# A nanobody against the LambdaCh01 prophage amidase

The binder covers a surface made mostly of loops, with a few helical residues, on the N-acetylmuramoyl-L-alanine amidase of the Clostridium prophage LambdaCh01. All structures and binding effects described here are computed, and none has been measured.

Target: MYIINPNLKFRGLSYGNNPKMIILHHAEASDCSIQDIHSWHLNNGWSGCGYNYFIKKDGSIYKGRPGNAIGAHCLSYNSVSIGICTEGRFNIERMGEAQYNSLKELTRYLQNKYNINKIYAHSELNETDCPGKNFPLSKIKKEASSNLQNA

Starting nanobody: EVQLVESGGGLVQAGDSLRLSCTASGRIPSSYYMAWFRQAPGKEREFVSVIHLSRKLTDYADSVRGRFSISADSAKNTVYLQMNSLKPEDTAVYYCAVMVRFRRGPFSLIAQATHWGQGTQVTVSS

Predicted structure:
Amino acid sequence: MYIINPNLKFRGLSYGNNPKMIILHHAEASDCSIQDIHSWHLNNGWSGCGYNYFIKKDGSIYKGRPGNAIGAHCLSYNSVSIGICTEGRFNIERMGEAQYNSLKELTRYLQNKYNINKIYAHSELNETDCPGKNFPLSKIKKEASSNLQNA
Amino acid sequence: EVQLVESGGGLVQAGDSLRLSCTASGRIPSSYYMAWFRQAPGKEREFVSVIHLSRKLTDYADSVRGRFSISADSAKNTVYLQMNSLKPEDTAVYYCAVMVRFRRGPFSLIAQATHWGQGTQVTVSS
Repeated sequence: MYIINPNLKFRGLSYGNNPKMIILHHAEASDCSIQDIHSWHLNNGWSGCGYNYFIKKDGSIYKGRPGNAIGAHCLSYNSVSIGICTEGRFNIERMGEAQYNSLKELTRYLQNKYNINKIYAHSELNETDCPGKNFPLSKIKKEASSNLQNA
Repeated sequence: EVQLVESGGGLVQAGDSLRLSCTASGRIPSSYYMAWFRQAPGKEREFVSVIHLSRKLTDYADSVRGRFSISADSAKNTVYLQMNSLKPEDTAVYYCAVMVRFRRGPFSLIAQATHWGQGTQVTVSS
């Protein structure tokens, strides 16, 4: 598994994130880069990309906001979580195999790195439909449970 | 139509605290969000803080996290912004807004606001 560092320039990050859970998102954009997300979040007044990781449809994985920085991706959970964003609009499309395999590998990596047991969709914690009705939530949660049994 | 009135602004010294209030003229549905934005001279209006009225879920711009606290009193139709450890960089007109949704993707937060207050000036001298 290879994680690309896009060298995003953040503006005034707050630190002290204590990751206890992984939170899953979609970009709500069928074609975007992590630089697009970074720009959108800067334009709205955040320090830049609010997610810690971003997975393109081709399965490439990008590093976003540092894991020890407080995120900007889930109201009330930004200081206790790692946010994974996936390229797509999963209310109207489905996740491809390459993207899902990268999500699975990244989830396993982050669970080991932070000793995380819990994986949530954004919609389980906030009032939103993110990451979309077609997002493979049950499938990734089963993978996350298997990872715990093998730890 | 709902009107929003901000109050509590003023001139203070660096390190001081202020508490802003935003009172709605009518009931805001509890599934909605209320937010604070600010606009410094020569800058675009920027997000400060948000609260979901029924769930009390909150978030903050990184520049104010740990210093500012948002809360709501639904009985009074009022949202508060407690601003501690104020800095000259916090000098701005502070606006209250109502939002039906709070979406981060390719969407402007400013464009998501359905109602705005007139603003209250906060000036922090060094």

Numbering runs sequentially along each chain, without an antibody scheme. At the start, the binder's CDR3 lies across target W40, N44 and W46, while CDR1 and CDR2 meet target L75, S76 and E127.

## The CDR3 flank and the edge at target E127

With F107->W/S108->E/L109->D, predicted affinity falls sharply and the variant has no reliable pose. Binder F107 originally rests against target E28, S108 grazes N44, and L109 lies on N44 and W46. Acids beside a tryptophan, on a face that already carries E28, may be a poor match, but no single swap can be blamed.

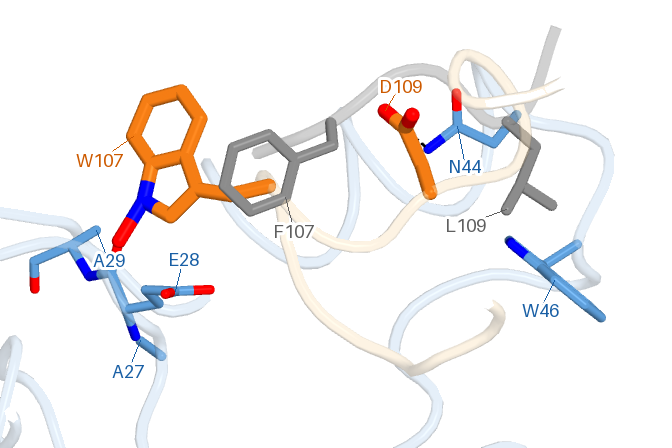
L109->D and F107->W near target E28, N44 and W46, with old side chains gray, new ones orange and target residues blue. Each close-up shows one of several predicted models, with close polar atoms joined by dashes; the text goes by what most predictions agree on, which may be fewer bonds.

S31->R/V50->S/R55->K is strongly disfavored by the calculation, which cannot place it with confidence. In the starting design, binder V50 touches target L75, R55 forms a salt bridge with E127, and S31 only brushes E127. Lysine keeps the charge but changes its geometry, and serine removes a nonpolar surface; either could matter, as could the bulky new arginine.

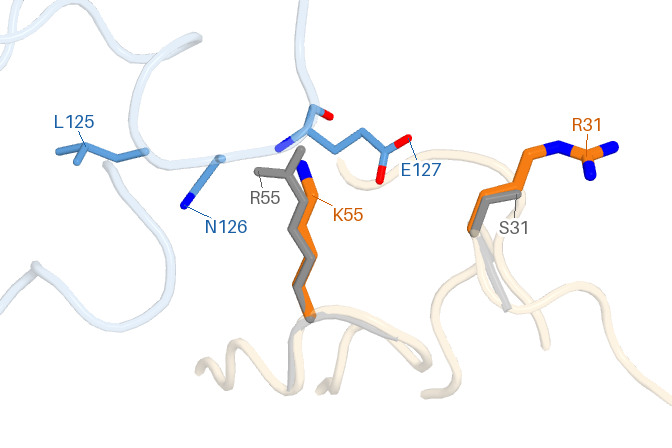
R55->K and S31->R, overlaid on the earlier pose beside target L125, N126 and E127.

S31->T alone is predicted to be beneficial and becomes the best design so far. Threonine adds a methyl group, yet it skims target E127 just as serine does, so the contacts do not explain the gain. In this model, binder R55 hydrogen-bonds to the backbone of target L125.

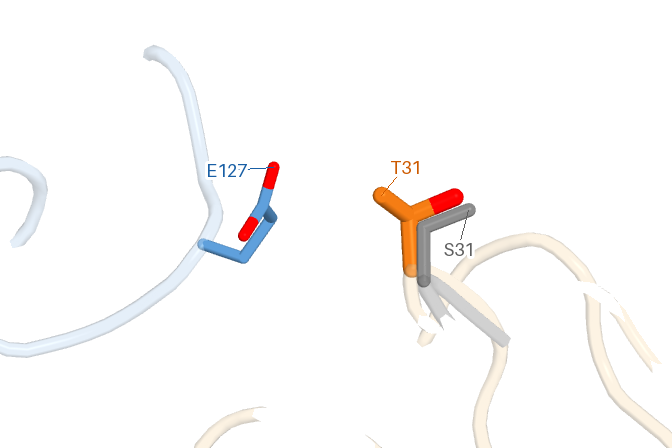
S31->T next to target E127.

G105->K is predicted to be very harmful, leaving the binding mode uncertain. The binder's glycine lies lightly against target A27 and W40. There may be no room for a long side chain, or CDR3 may need a backbone shape that suits glycine.

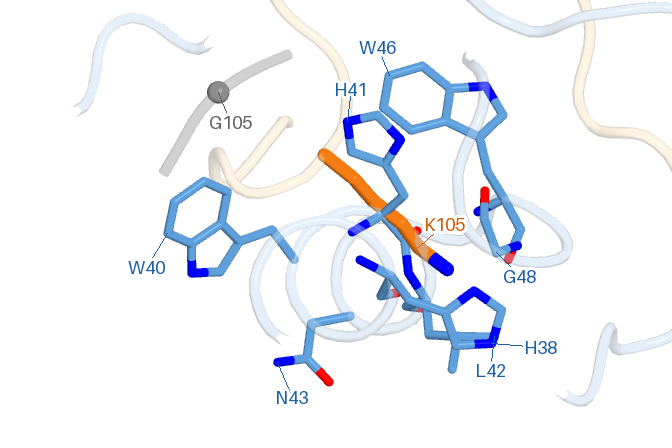
G105->K, overlaid on the earlier pose among target H38, W40, H41 and W46.

## The surface around target L75 and S76

Predicted affinity drops steeply with L57->M, and no dependable pose emerges. Binder L57 sits against target L75, S76 and N126. Methionine is also nonpolar, so shape or flexibility may be the problem, though there are no trustworthy new contacts to show it.

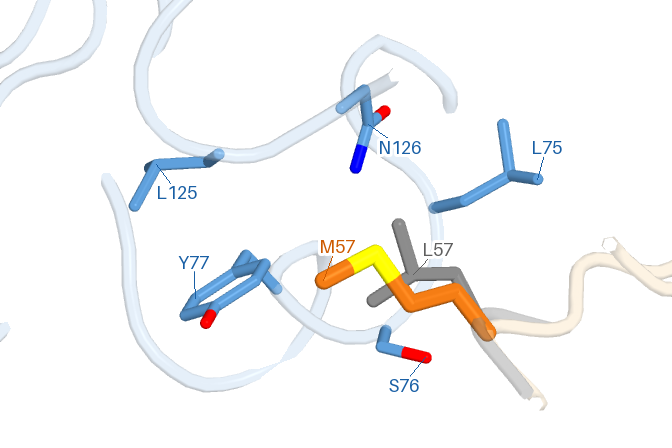
L57->M beside target L75, S76 and N126.

R55->Y/T58->F/D59->S is predicted to diminish binding greatly, again without a credible placement. It alters a polar stretch of CDR2, where R55 bonds to the backbone of target L125, T58 pairs backbone to backbone with S76, and D59 touches L75 and bonds to N78. The new rings could crowd this pairing, and serine may be too short to reach N78.

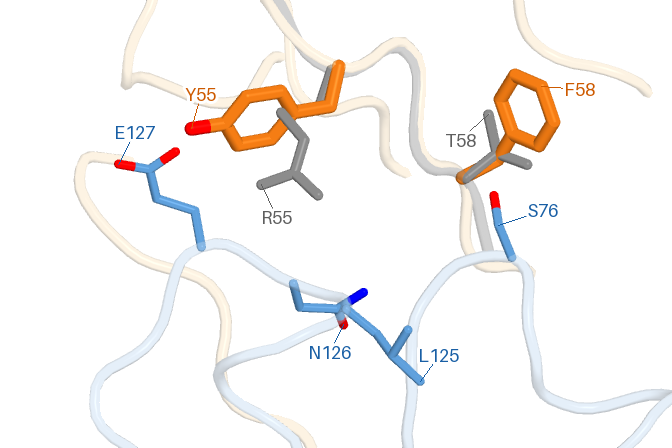
R55->Y and T58->F, overlaid on the earlier pose near target S76, L125 and E127.

The calculation also heavily disfavors D59->Y/R104->S/P106->F and settles on no convincing complex. Binder R104 normally stretches along target W46, A72 and H73, bonding to the backbone of A72, while P106 rests on W40. Serine cannot span that surface, but the aromatic replacements at 59 and 106 may contribute too.

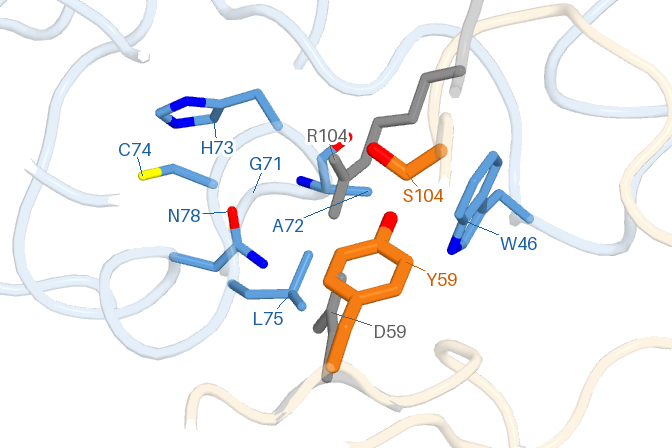
R104->S and D59->Y, overlaid on the earlier pose by target W46, A72, H73, L75 and N78.

L57->H is predicted to be strongly deleterious. The histidine keeps contact with target L75 and S76 and gains hydrogen bonds to N126 and the L125 backbone, while binder R55 loses its own bond to that backbone. The rigid ring may fit awkwardly beside R55; new hydrogen bonds alone do not ensure a better prediction.

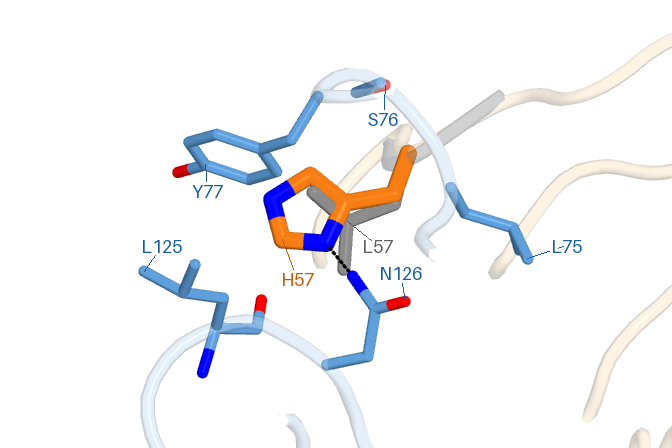
L57->H among target L75, S76, L125 and N126.

## Binder positions that ring the site

Y33->R/R104->P/L109->I brings a large fall in predicted affinity and an unresolved pose. Binder Y33 ordinarily covers target L75 and bonds to the E127 backbone, linking the two loops. Losing it could be costly, as could proline's constraint on CDR3 in place of R104's long reach, or a differently branched side chain against target N44 and W46.

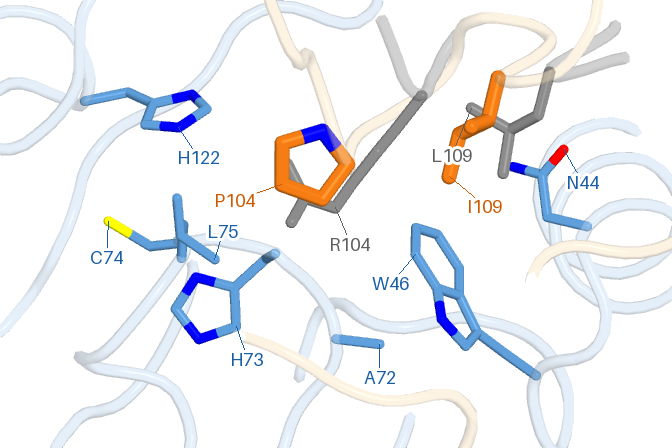
R104->P and L109->I near target N44, W46, A72 and H73.

On its own, R55->S is predicted to be severely harmful, and the model cannot dock it reliably. Serine is presumably too short to keep the arginine's bond to the target L125 backbone, and it offers no positive charge near E127.

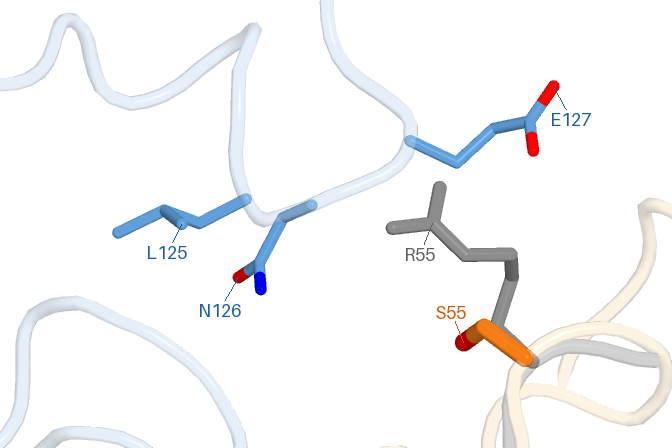
R55->S, overlaid on the earlier pose next to target L125, N126 and E127.

P106->T sends predicted affinity far down, with the pose in doubt. The binder's proline lies against target W40, a common pairing of rings, and restricts the CDR3 backbone. Threonine probably supplies neither the same fit nor the same stiffness.

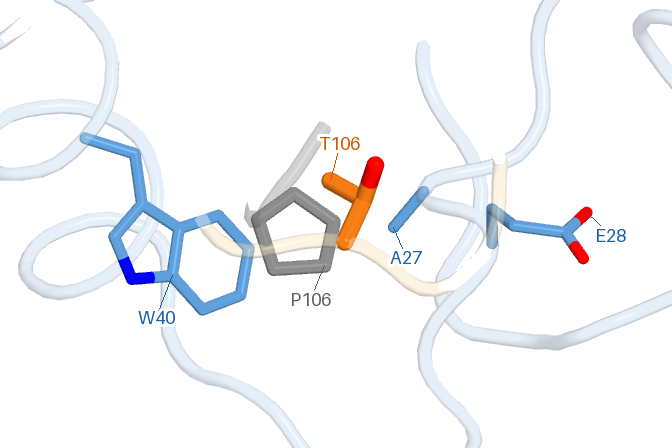
P106->T by target A27, E28 and W40.

V50->A is likewise strongly disfavored, with no secure placement. Binder V50 touches target L75, and alanine trims that nonpolar surface. Valine may also support neighboring binder side chains, so the cost need not come from the direct contact.

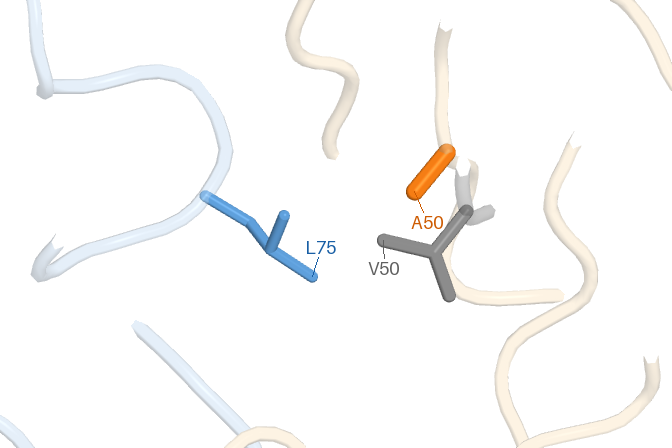
V50->A opposite target L75.

## The patch between target W46 and N126

L57->Q/T58->S/R104->V is predicted to boost binding, and all three swaps join S31->T in the best design so far. Binder Q57 retains leucine's contacts and adds hydrogen bonds to target N126 and the L125 backbone, perhaps more comfortably than the rigid histidine. S58 preserves the backbone pairing with S76, and R55 now leans on E127. V104 gives up A72 and H73 and settles against H41 and W46. The gain cannot be assigned to any one swap.

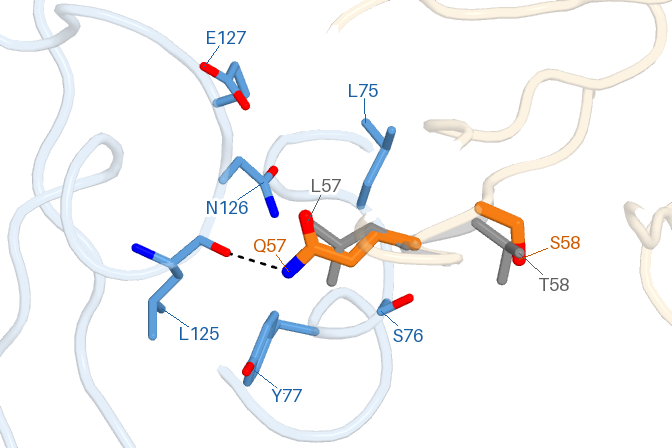
L57->Q and T58->S alongside target L75, S76, L125 and N126.

With V104->Y, predicted affinity rises greatly, and this variant becomes the best design so far. The tyrosine leaves target H41 but spreads over W46, A72, H73 and L75, and hydrogen-bonds to N78. Binder D59 gains contact with W46, while V50 loses contact with L75. A broad ring with a polar tip seems well suited to this largely nonpolar patch bordered by an asparagine.

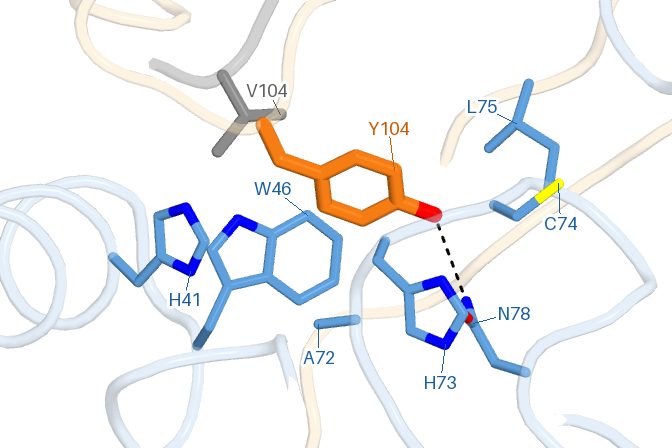
V104->Y among target W46, A72, H73, L75 and N78.

The reversal Q57->L is predicted to be about neutral, so glutamine stays. Leucine rests on target L75, S76 and N126 without glutamine's hydrogen bonds. Binder Y33 and R55 lose their links to E127, while D62 gains a bond to target S14 and Y104 a backbone bond to W46. These shifts may offset one another, and glutamine's bonds look dispensable in this background.

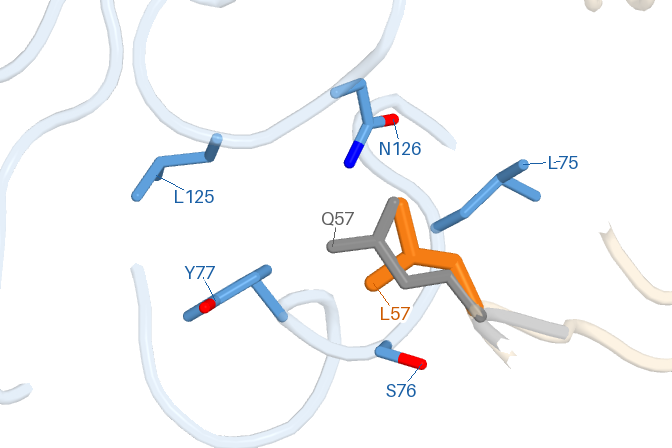
Q57->L beside target L75, S76, L125 and N126.

D59->E/Y104->S/P106->L is predicted to weaken binding substantially. Binder S104 still touches target W46 but abandons A72, H73, L75 and N78. E59 keeps L75 and N78 while losing W46, L106 stays on W40, and T31 slips off E127. New backbone bonds from binder 104 and 105 to N44 do not compensate. Losing the tyrosine ring is a likely cause, though it is not isolated here.

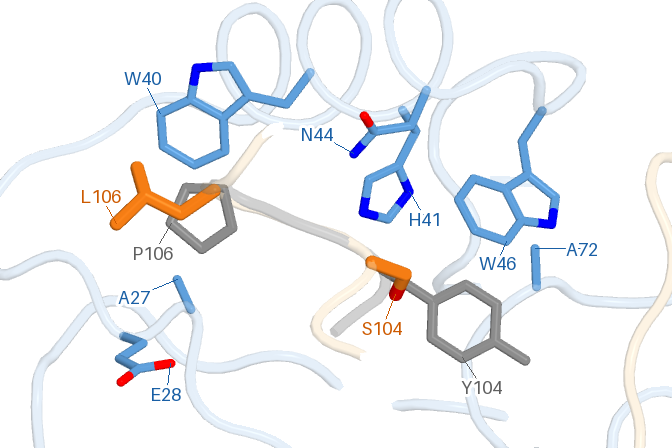
Y104->S and P106->L near target W40, N44, W46 and A72.

L109->R is predicted to be harmful, though less drastically. The binder's arginine keeps the backbone bond and side-chain contact with target N44 and also reaches W46. These contacts do not account for the loss; confining a flexible, charged side chain without an acidic partner is one possible cost.

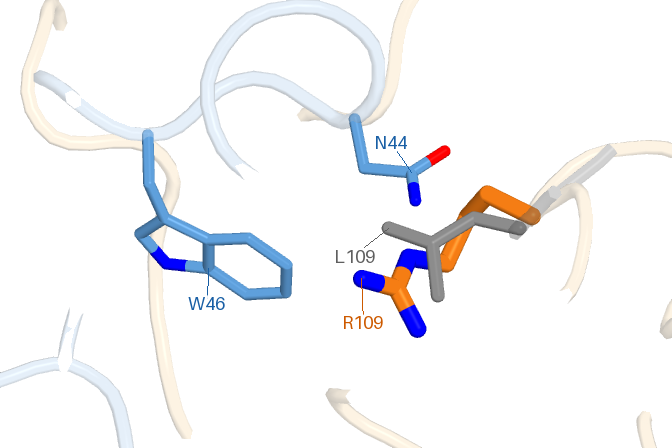
L109->R against target N44 and W46.

## The whole interface

The best design overall carries S31->T/L57->Q/T58->S/R104->Y. It is strongly favored over the start by the calculation, and its interface is modelled with confidence.

Final nanobody: EVQLVESGGGLVQAGDSLRLSCTASGRIPSTYYMAWFRQAPGKEREFVSVIHLSRKQSDYADSVRGRFSISADSAKNTVYLQMNSLKPEDTAVYYCAVMVRFRYGPFSLIAQATHWGQGTQVTVSS

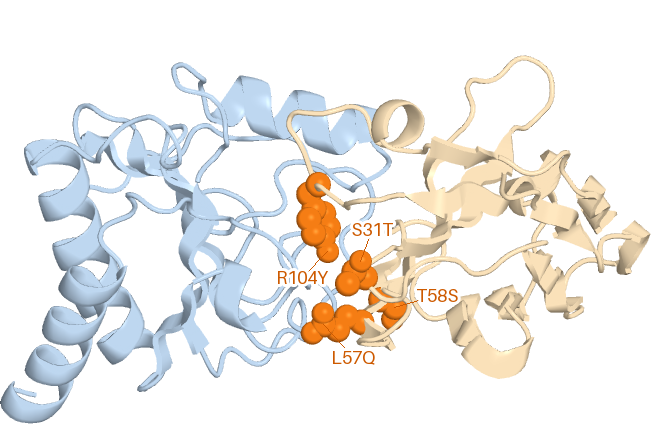
The final complex, with the target pale blue, the binder pale orange and side chains that differ from the start as orange spheres.

The predictions favor aromatic cover of target W46 and L75, supplied by binder Y33, F47, F102 and Y104. The clearest single gain is tyrosine at 104, which also reaches target N78. Along CDR2, they favor a small residue at 58 paired with target S76, aspartate at 59, and glutamine or leucine at 57. Target E127 is met by binder T31, H52 and a long, positive R55. Binder R103 and D62 hold salt bridges to target E28 and R65, although neither position is varied.

The predictions also favor keeping binder V50, G105, P106 and L109. They argue against shortening 50 or 55, methionine or histidine at 57, lysine at 105, threonine at 106 and arginine at 109.